# Fitting an antibody to an acidic face of SepF

How does an antibody hold a surface where carboxylates lie among leucines and prolines? Nonpolar side chains favor burial, but an acidic group that loses its water needs a hydrogen bond or a positive charge in return. This site on the cell division protein SepF, from Eubacteriales, poses both demands at once.

The target sequence is: MEDNLDWEEPLTLEDVADLPRYQAESFSDAPELIQWVRKEEPFVLSVEDMPSEISRRIVDFLCGAVFLAGGRIRRLTMDHFLITPPED

The starting antibody Fv is: VH: EVQLVQSGAEVKKPGESLKISCKGSGYPFKLFTIGWVRQMPGKGLEWMGMIGIYPSKTYYSEKFKVQVTISADKSISTAYLQWSSLKASDTAMYYCARKGLGNANPLLYWGQGTLVTVSS VL: DIVMTQTPLSLSVTPGQPASISCRSSQSLVDSKGNSYLHWYLQKPGQSPQLLIYEASKRASGVPDRFSGSGSGTDFTLKISRVEAEDVGVYYCMQSLQTPYTFGQGTKVEIK

Modelled complex:
Amino acid sequence: MEDNLDWEEPLTLEDVADLPRYQAESFSDAPELIQWVRKEEPFVLSVEDMPSEISRRIVDFLCGAVFLAGGRIRRLTMDHFLITPPED
Amino acid sequence: EVQLVQSGAEVKKPGESLKISCKGSGYPFKLFTIGWVRQMPGKGLEWMGMIGIYPSKTYYSEKFKVQVTISADKSISTAYLQWSSLKASDTAMYYCARKGLGNANPLLYWGQGTLVTVSS
Amino acid sequence: DIVMTQTPLSLSVTPGQPASISCRSSQSLVDSKGNSYLHWYLQKPGQSPQLLIYEASKRASGVPDRFSGSGSGTDFTLKISRVEAEDVGVYYCMQSLQTPYTFGQGTKVEIK
């Protein structure tokens, strides 16, 4: 029973260019990223231009926060992730 | 090309129900929020509410919360604005608009409007 | 609710002359990262509103550079450097900081 309207459909950065985009710069962004997750609106996280060690920590942190909130996180490119809120 | 196409003008009597539609195309419909804006004859713009499509989450201006229902059918990329019992004061132009652009996420693309006339 | 107040409510402009519209909000529209949640729309006669300026000062795609926005906090200004006949209509500011989103009363711009 698959839903073809699921967020698993192919998406590119151009497809989501109009969504809010959070450009992370350091792990100190973590508190603000939580506030964006709490808004329950779709957004894109960019870790472009971050050292891979720091970007991995931010992404792992965000995955935990999104999982706890019941949302979803999906990689779009090497440096871009789509975050969607939980269903009602 | 992003487009929002609304259903046609309606002439109704008080007490009747009505559901008007806004069909989105040219973008991933389920990822963007659709808002509804009322414009009474000769008046300014009033935000009525909005709906996130997938996941479905609705927000209402308190003024409209019990007067209208906002819904969507993502399988046909369509948002709806619905009254169970129209009043003459519901006579207005109704616009749908999709949010997007930057972090402030304004109402970016607008439908052509649906004129609703409610008279005895 | 955030109250948005526009001045003037009506403006007659000689073609080619500048125009300026003010929008004041009842509370700051700037978030902790410095984003401005203030936007400007134009509704031409018989048409849907169209976005002109978003985030206080950024022009939407296809908007001529004679339109500019400025301001921060609670005070914002839309300027048209040289008004053209196609610029007639009603201009609205809107905030998207918090629900319910709210519009100013509108400023009608016409050519004299």

Every structure and outcome here is a computed prediction, with no binding measurement behind it. H: and L: mark the antibody's heavy and light chains, and residues without a prefix belong to SepF. Numbering runs sequentially along each chain.

## CDR-H3 and its neighboring loops

What happens if H:Arg98, at the base of CDR-H3, changes to Tyr? By the model, this variant is far less likely to bind than the starting design. The arginine forms a salt bridge with Asp18 in a SepF loop, whereas the tyrosine variant cannot be placed reliably on the target. A neutral ring cannot replace that charge pairing, which probably explains the loss.

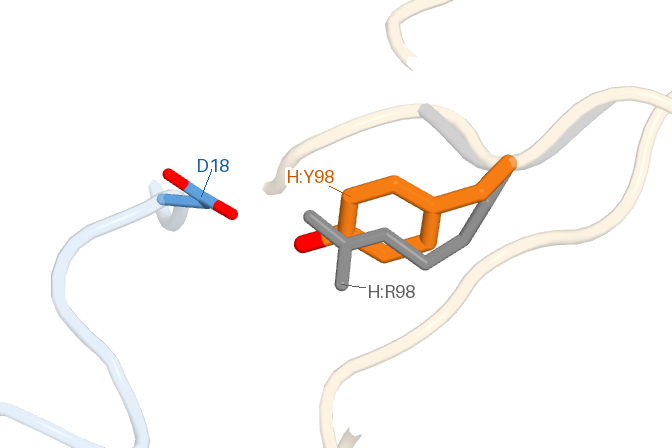
H:Arg98 to Tyr is laid onto the earlier pose beside Asp18, with the old side chain gray, the new one orange and the target blue. In every panel, a dashed line is a polar contact in that particular model; the discussion ignores those that don't recur across predictions.

What about H:Asn105 to Ser in CDR-H3, together with L:Gln98 to Asp in CDR-L3? Predicted binding becomes much less likely. H:Asn105 rests against Pro20, L:Gln98 has no lasting contact, and the variant has no dependable pose. Serine may be too short to reach the proline, or the added carboxylate may be unwelcome near an acidic target. The pair cannot tell us which.

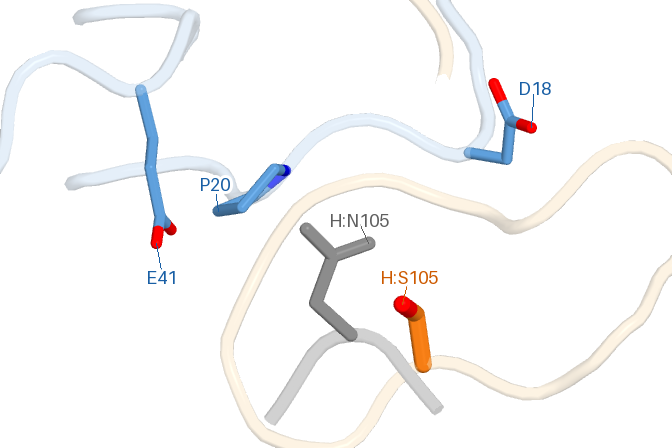
H:Asn105 to Ser is shown with Asp18, Pro20 and Glu41.

Suppose we swap H:Lys30 to Ile in CDR-H1 and H:Asn103 to Lys in CDR-H3? The model makes this variant far less likely to bind. H:Lys30 hydrogen-bonds to the backbone of Asp6 and lies against Trp7, while H:Asn103 does likewise with the backbone of Arg21 and with Trp36. No convincing complex remains. Isoleucine has no side-chain hydrogen-bond donor, and lysine reaches farther than asparagine, so either swap could be responsible.

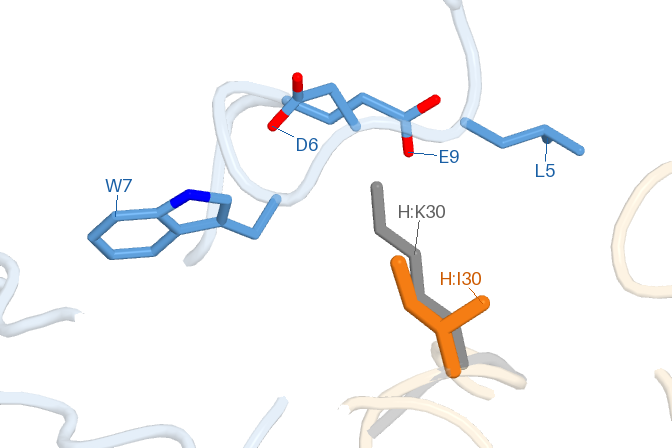
H:Lys30 to Ile is overlaid on the earlier pose near Asp6 and Trp7.

How does the site respond to H:Phe32 to Glu in CDR-H1 with H:Gly102 to Trp in CDR-H3? The computed likelihood of binding drops steeply. The phenylalanine sits against Asp18 and Leu19, and the glycine grazes Asp18 and Pro20. Afterward the antibody's placement is uncertain. Glutamate could repel Asp18, and tryptophan could crowd a place where the loop passes close to SepF.

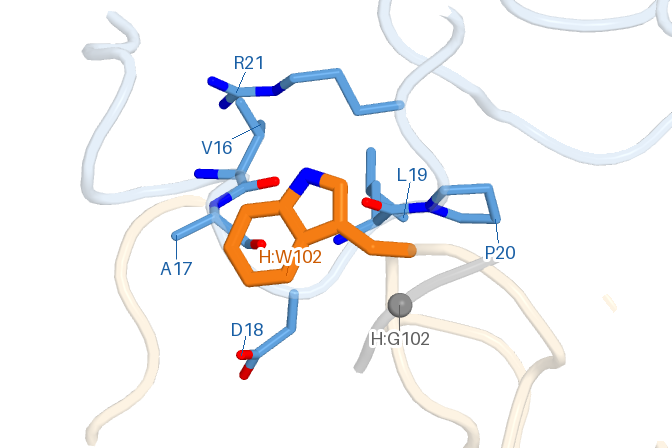
H:Gly102 to Trp is laid onto the earlier pose alongside Val16 through Arg21.

## CDR-H2 and CDR-L1 at the rim

Does H:Thr58 to Lys, in CDR-H2, make a difference? The variant is about as likely to bind as before, by the model. Neither residue keeps a contact with SepF, suggesting that positive charge does little without a partner in reach.

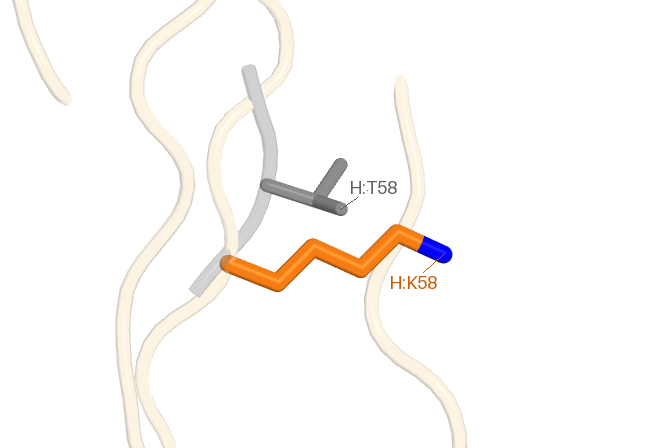
H:Thr58 to Lys is shown with no target residue near enough to draw.

And next door, H:Tyr59 to Met? The predicted chance of binding hardly moves. The tyrosine has no stable contact here, and methionine only brushes Lys39. Elsewhere in the loop, H:Ser56, H:Lys57 and H:Thr58 gain polar contacts with Asp88, while H:Tyr54 loses its packing against Glu87 and H:Pro55 its packing against Pro85. These shifts may cancel out, and the swap is not kept.

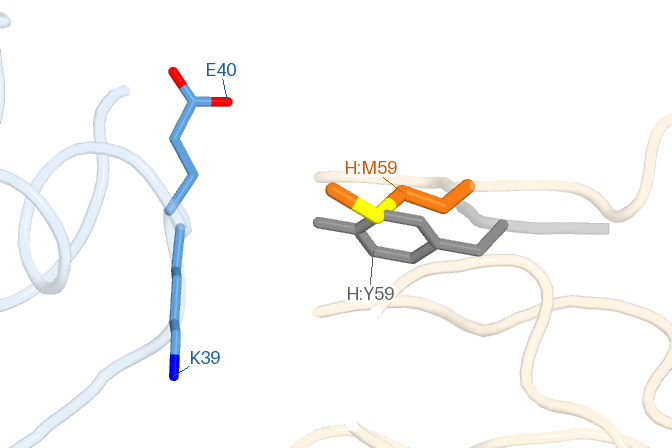
H:Tyr59 to Met appears beside Lys39 and Glu40.

What does L:Ser32 to Asn do in CDR-L1? The model finds binding neither more nor less likely. One small polar residue replaces another, and neither steadily engages SepF. The starting antibody remains the best design so far.

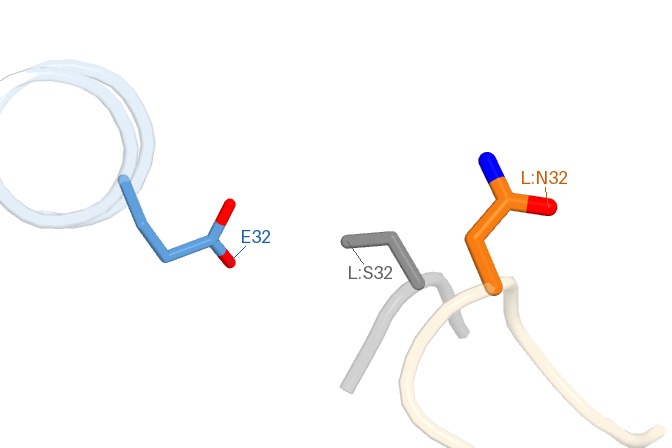
L:Ser32 to Asn is shown with SepF's Glu32.

## Around Pro20 and the target's leucines

What follows from H:Gly100 to Lys in CDR-H3, combined with L:Tyr37 to Gln in CDR-L1? This variant is predicted to be much less likely to bind. The original residues make only glancing contacts, the glycine with Asp18 and the tyrosine with Lys39, yet the variant finds no reliable pose. Lysine may lack room despite its complementary charge, or the tyrosine may support the neighboring loops. Neither swap is tested alone.

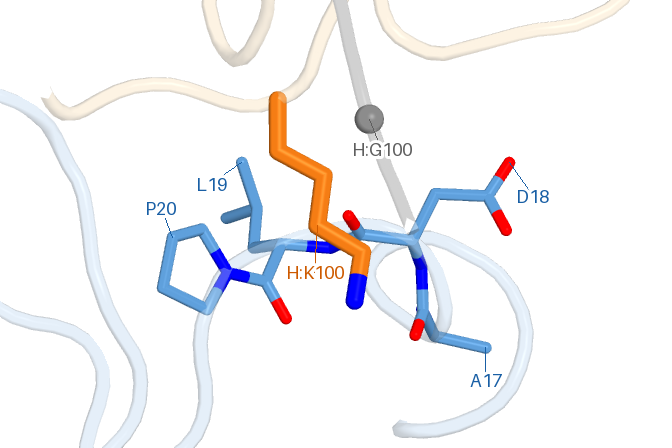
H:Gly100 to Lys is overlaid on the earlier pose near Ala17 through Pro20.

How does H:Asn105 to Lys fare as a single swap? Binding is far less likely, according to the model. The asparagine's contact with Pro20 gives way to a complex too uncertain to read. Both serine and lysine have now appeared here in poor variants, which suggests that the amide's size and shape matter, although only lysine is tested by itself.

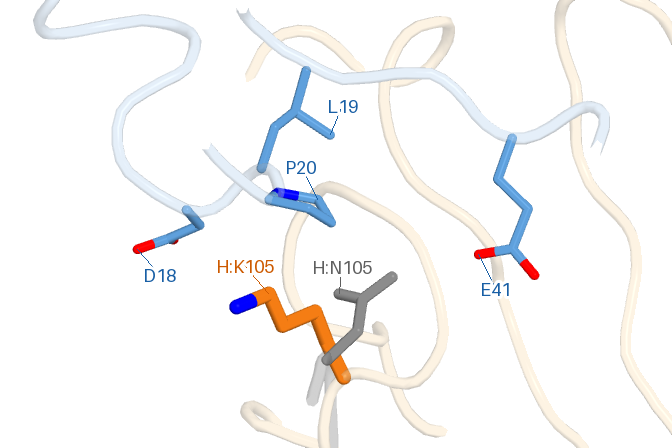
H:Asn105 to Lys is laid onto the earlier pose with Asp18, Leu19, Pro20 and Glu41.

What if we change H:Leu31 to Ser in CDR-H1? The modelled chance of binding falls sharply. The leucine nestles against Leu11 and Leu82, and with serine there is no trustworthy pose. A small hydroxyl-bearing side chain probably cannot cover this nonpolar patch.

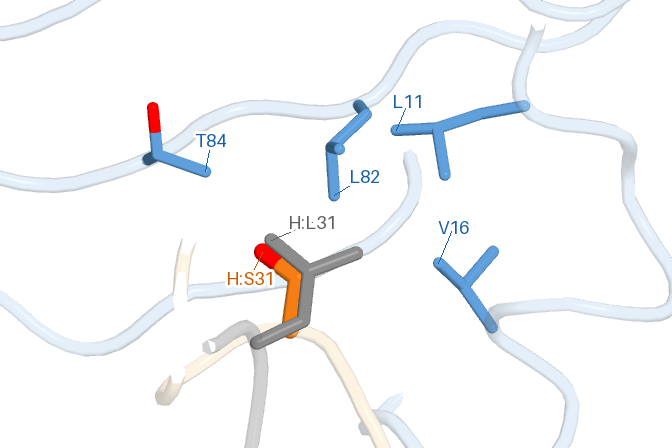
H:Leu31 to Ser is shown among Leu11, Val16, Leu82 and Thr84.

## The CDR-H3 backbone

What comes of H:Pro106 to Ala in CDR-H3? The variant is more likely to bind, by the model, and becomes the best design so far. Neither residue holds a contact with SepF, so the effect appears indirect. H:Gly102 gains a backbone-to-backbone hydrogen bond with Asp18, and H:Leu101 trades its own such bond for another from its backbone to the same aspartate. H:Tyr59 gains a hydrogen bond to Glu41, while packing is lost between H:Leu31 and Leu82 and between L:Lys33 and Glu32.

Proline's ring restricts the backbone, so alanine may let the loop settle more comfortably around Asp18. H:Ala106 is carried forward.

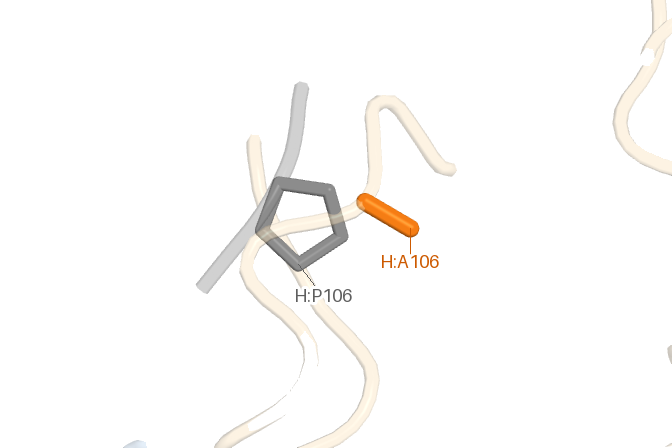
H:Pro106 to Ala is shown with no target residue close enough to draw.

## The heavy-chain loops facing Glu40 and Arg21

How do H:Gly52 to Leu and H:Lys57 to Arg work together in CDR-H2? The model rates the pair far less likely to bind than the best design so far. In that design, H:Gly52 has no persistent contact, and H:Lys57, initially paired with Glu40, only skims Lys39. The variant has no credible pose. Arginine preserves the charge, making leucine the more drastic change, but this pair cannot separate their effects.

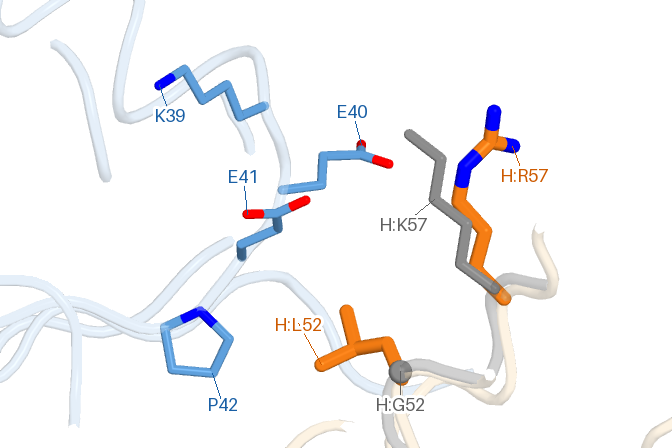
H:Gly52 to Leu and H:Lys57 to Arg are overlaid on the earlier pose near Lys39 through Pro42.

What, then, of H:Gly52 to Leu alone? It too leaves predicted binding far less likely. Leucine is enough to unsettle the complex, and the effect of the arginine remains unknown. No lost side-chain contact explains this. The loop may need glycine's small size or backbone freedom.

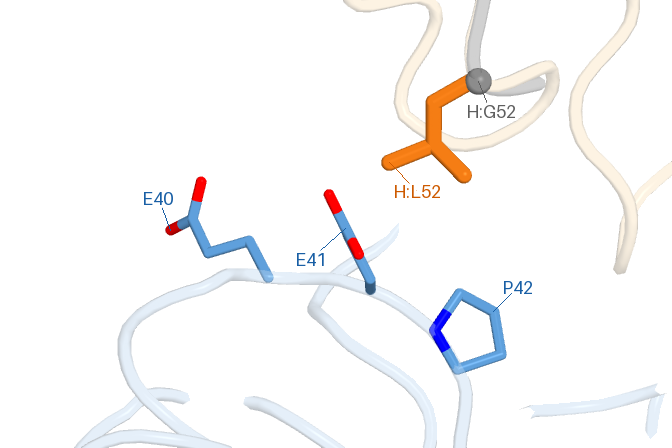
H:Gly52 to Leu is laid onto the earlier pose beside Glu40, Glu41 and Pro42.

What should we expect from H:Phe29 to Tyr in CDR-H1 with H:Asn103 to Gln in CDR-H3? By the model, the variant is much less likely to bind. H:Phe29 does not steadily touch SepF, H:Asn103 bonds to the backbone of Arg21, and the new residues cannot be placed with confidence. Glutamine's extra methylene may misalign that bond, as the longer lysine may have done earlier. Tyrosine's hydroxyl could equally disturb the antibody's own packing.

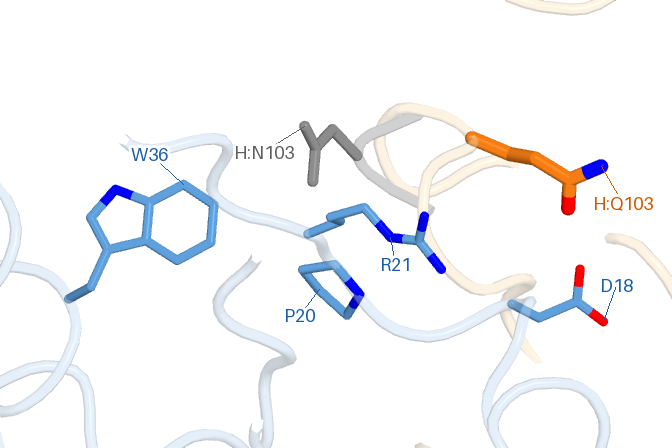
H:Asn103 to Gln is overlaid on the earlier pose with Asp18, Pro20, Arg21 and Trp36.

Where do H:Pro55 to Asn in CDR-H2 and H:Ala104 to Ser in CDR-H3 take us? This variant is far more likely to bind, by the model, and both swaps are kept. Asparagine preserves the proline's packing against Pro85 and adds a hydrogen bond to the backbone of Glu40, which proline's side chain cannot make. Neighboring H:Tyr54 gains packing against Pro42 and a hydrogen bond to Thr84. H:Leu31 regains Leu82, while H:Ser56 loses a backbone hydrogen bond to Asp88.

Neither H:Ala104 nor H:Ser104 has a lasting target contact. The new contacts point toward H:Asn55, but the serine could help shape CDR-H3, so the credit belongs to the pair.

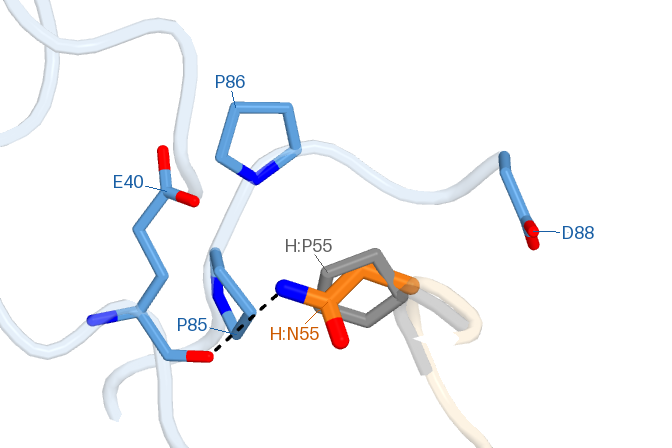
H:Pro55 to Asn is shown with Glu40, Pro85, Pro86 and Asp88.

## The whole interface

The best design overall combines H:Pro55 to Asn, H:Ala104 to Ser and H:Pro106 to Ala. It is predicted to be far more likely to bind than the start, and its interface is modelled with confidence.

Its sequence is: VH: EVQLVQSGAEVKKPGESLKISCKGSGYPFKLFTIGWVRQMPGKGLEWMGMIGIYNSKTYYSEKFKVQVTISADKSISTAYLQWSSLKASDTAMYYCARKGLGNSNALLYWGQGTLVTVSS VL: DIVMTQTPLSLSVTPGQPASISCRSSQSLVDSKGNSYLHWYLQKPGQSPQLLIYEASKRASGVPDRFSGSGSGTDFTLKISRVEAEDVGVYYCMQSLQTPYTFGQGTKVEIK

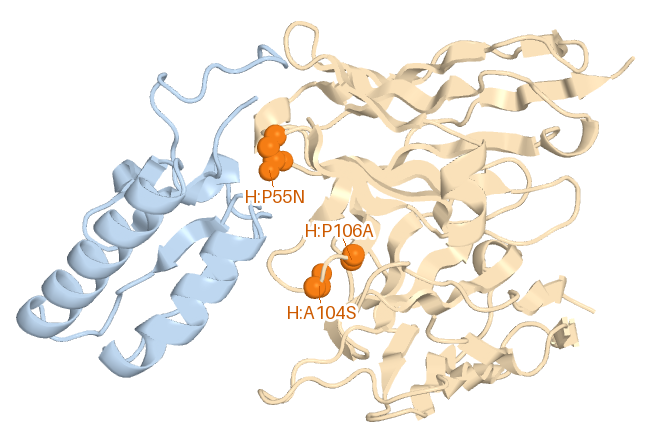
The final complex shows SepF in pale blue and the antibody in pale orange, with H:Asn55, H:Ser104 and H:Ala106 as orange spheres.

So what does SepF want from a binder? The predictions favor an interface carried mainly by the heavy chain. In CDR-H1, they favor nonpolar side chains, with H:Pro28, H:Leu31 and H:Phe32 covering Leu11, Leu82 and Leu19. In CDR-H3, they favor surrounding Asp18 with the positive charge of H:Arg98 and the backbones of H:Leu101 and H:Gly102, while H:Asn103 offers a short amide to the backbone of Arg21.

In CDR-H2, they favor side chains that both pack and hydrogen-bond: H:Tyr54 along Pro42 and Thr84 through Glu87, and H:Asn55 between Glu40 and Pro85. Lysines complete the modelled interface, with H:Lys30 pairing with Glu87, framework H:Lys74 with Glu87 and Asp88, and L:Lys33 with Glu32.

Single swaps argue against tyrosine in place of H:Arg98, serine for H:Leu31, leucine for H:Gly52 and lysine for H:Asn105. Paired swaps suggest, less firmly, keeping H:Gly100 and H:Gly102 small and H:Asn103 short. No variant that introduces a lysine improves the prediction, acidic as the site is. The model instead favors covered leucines, charges with specific partners, and loops able to line up their hydrogen bonds.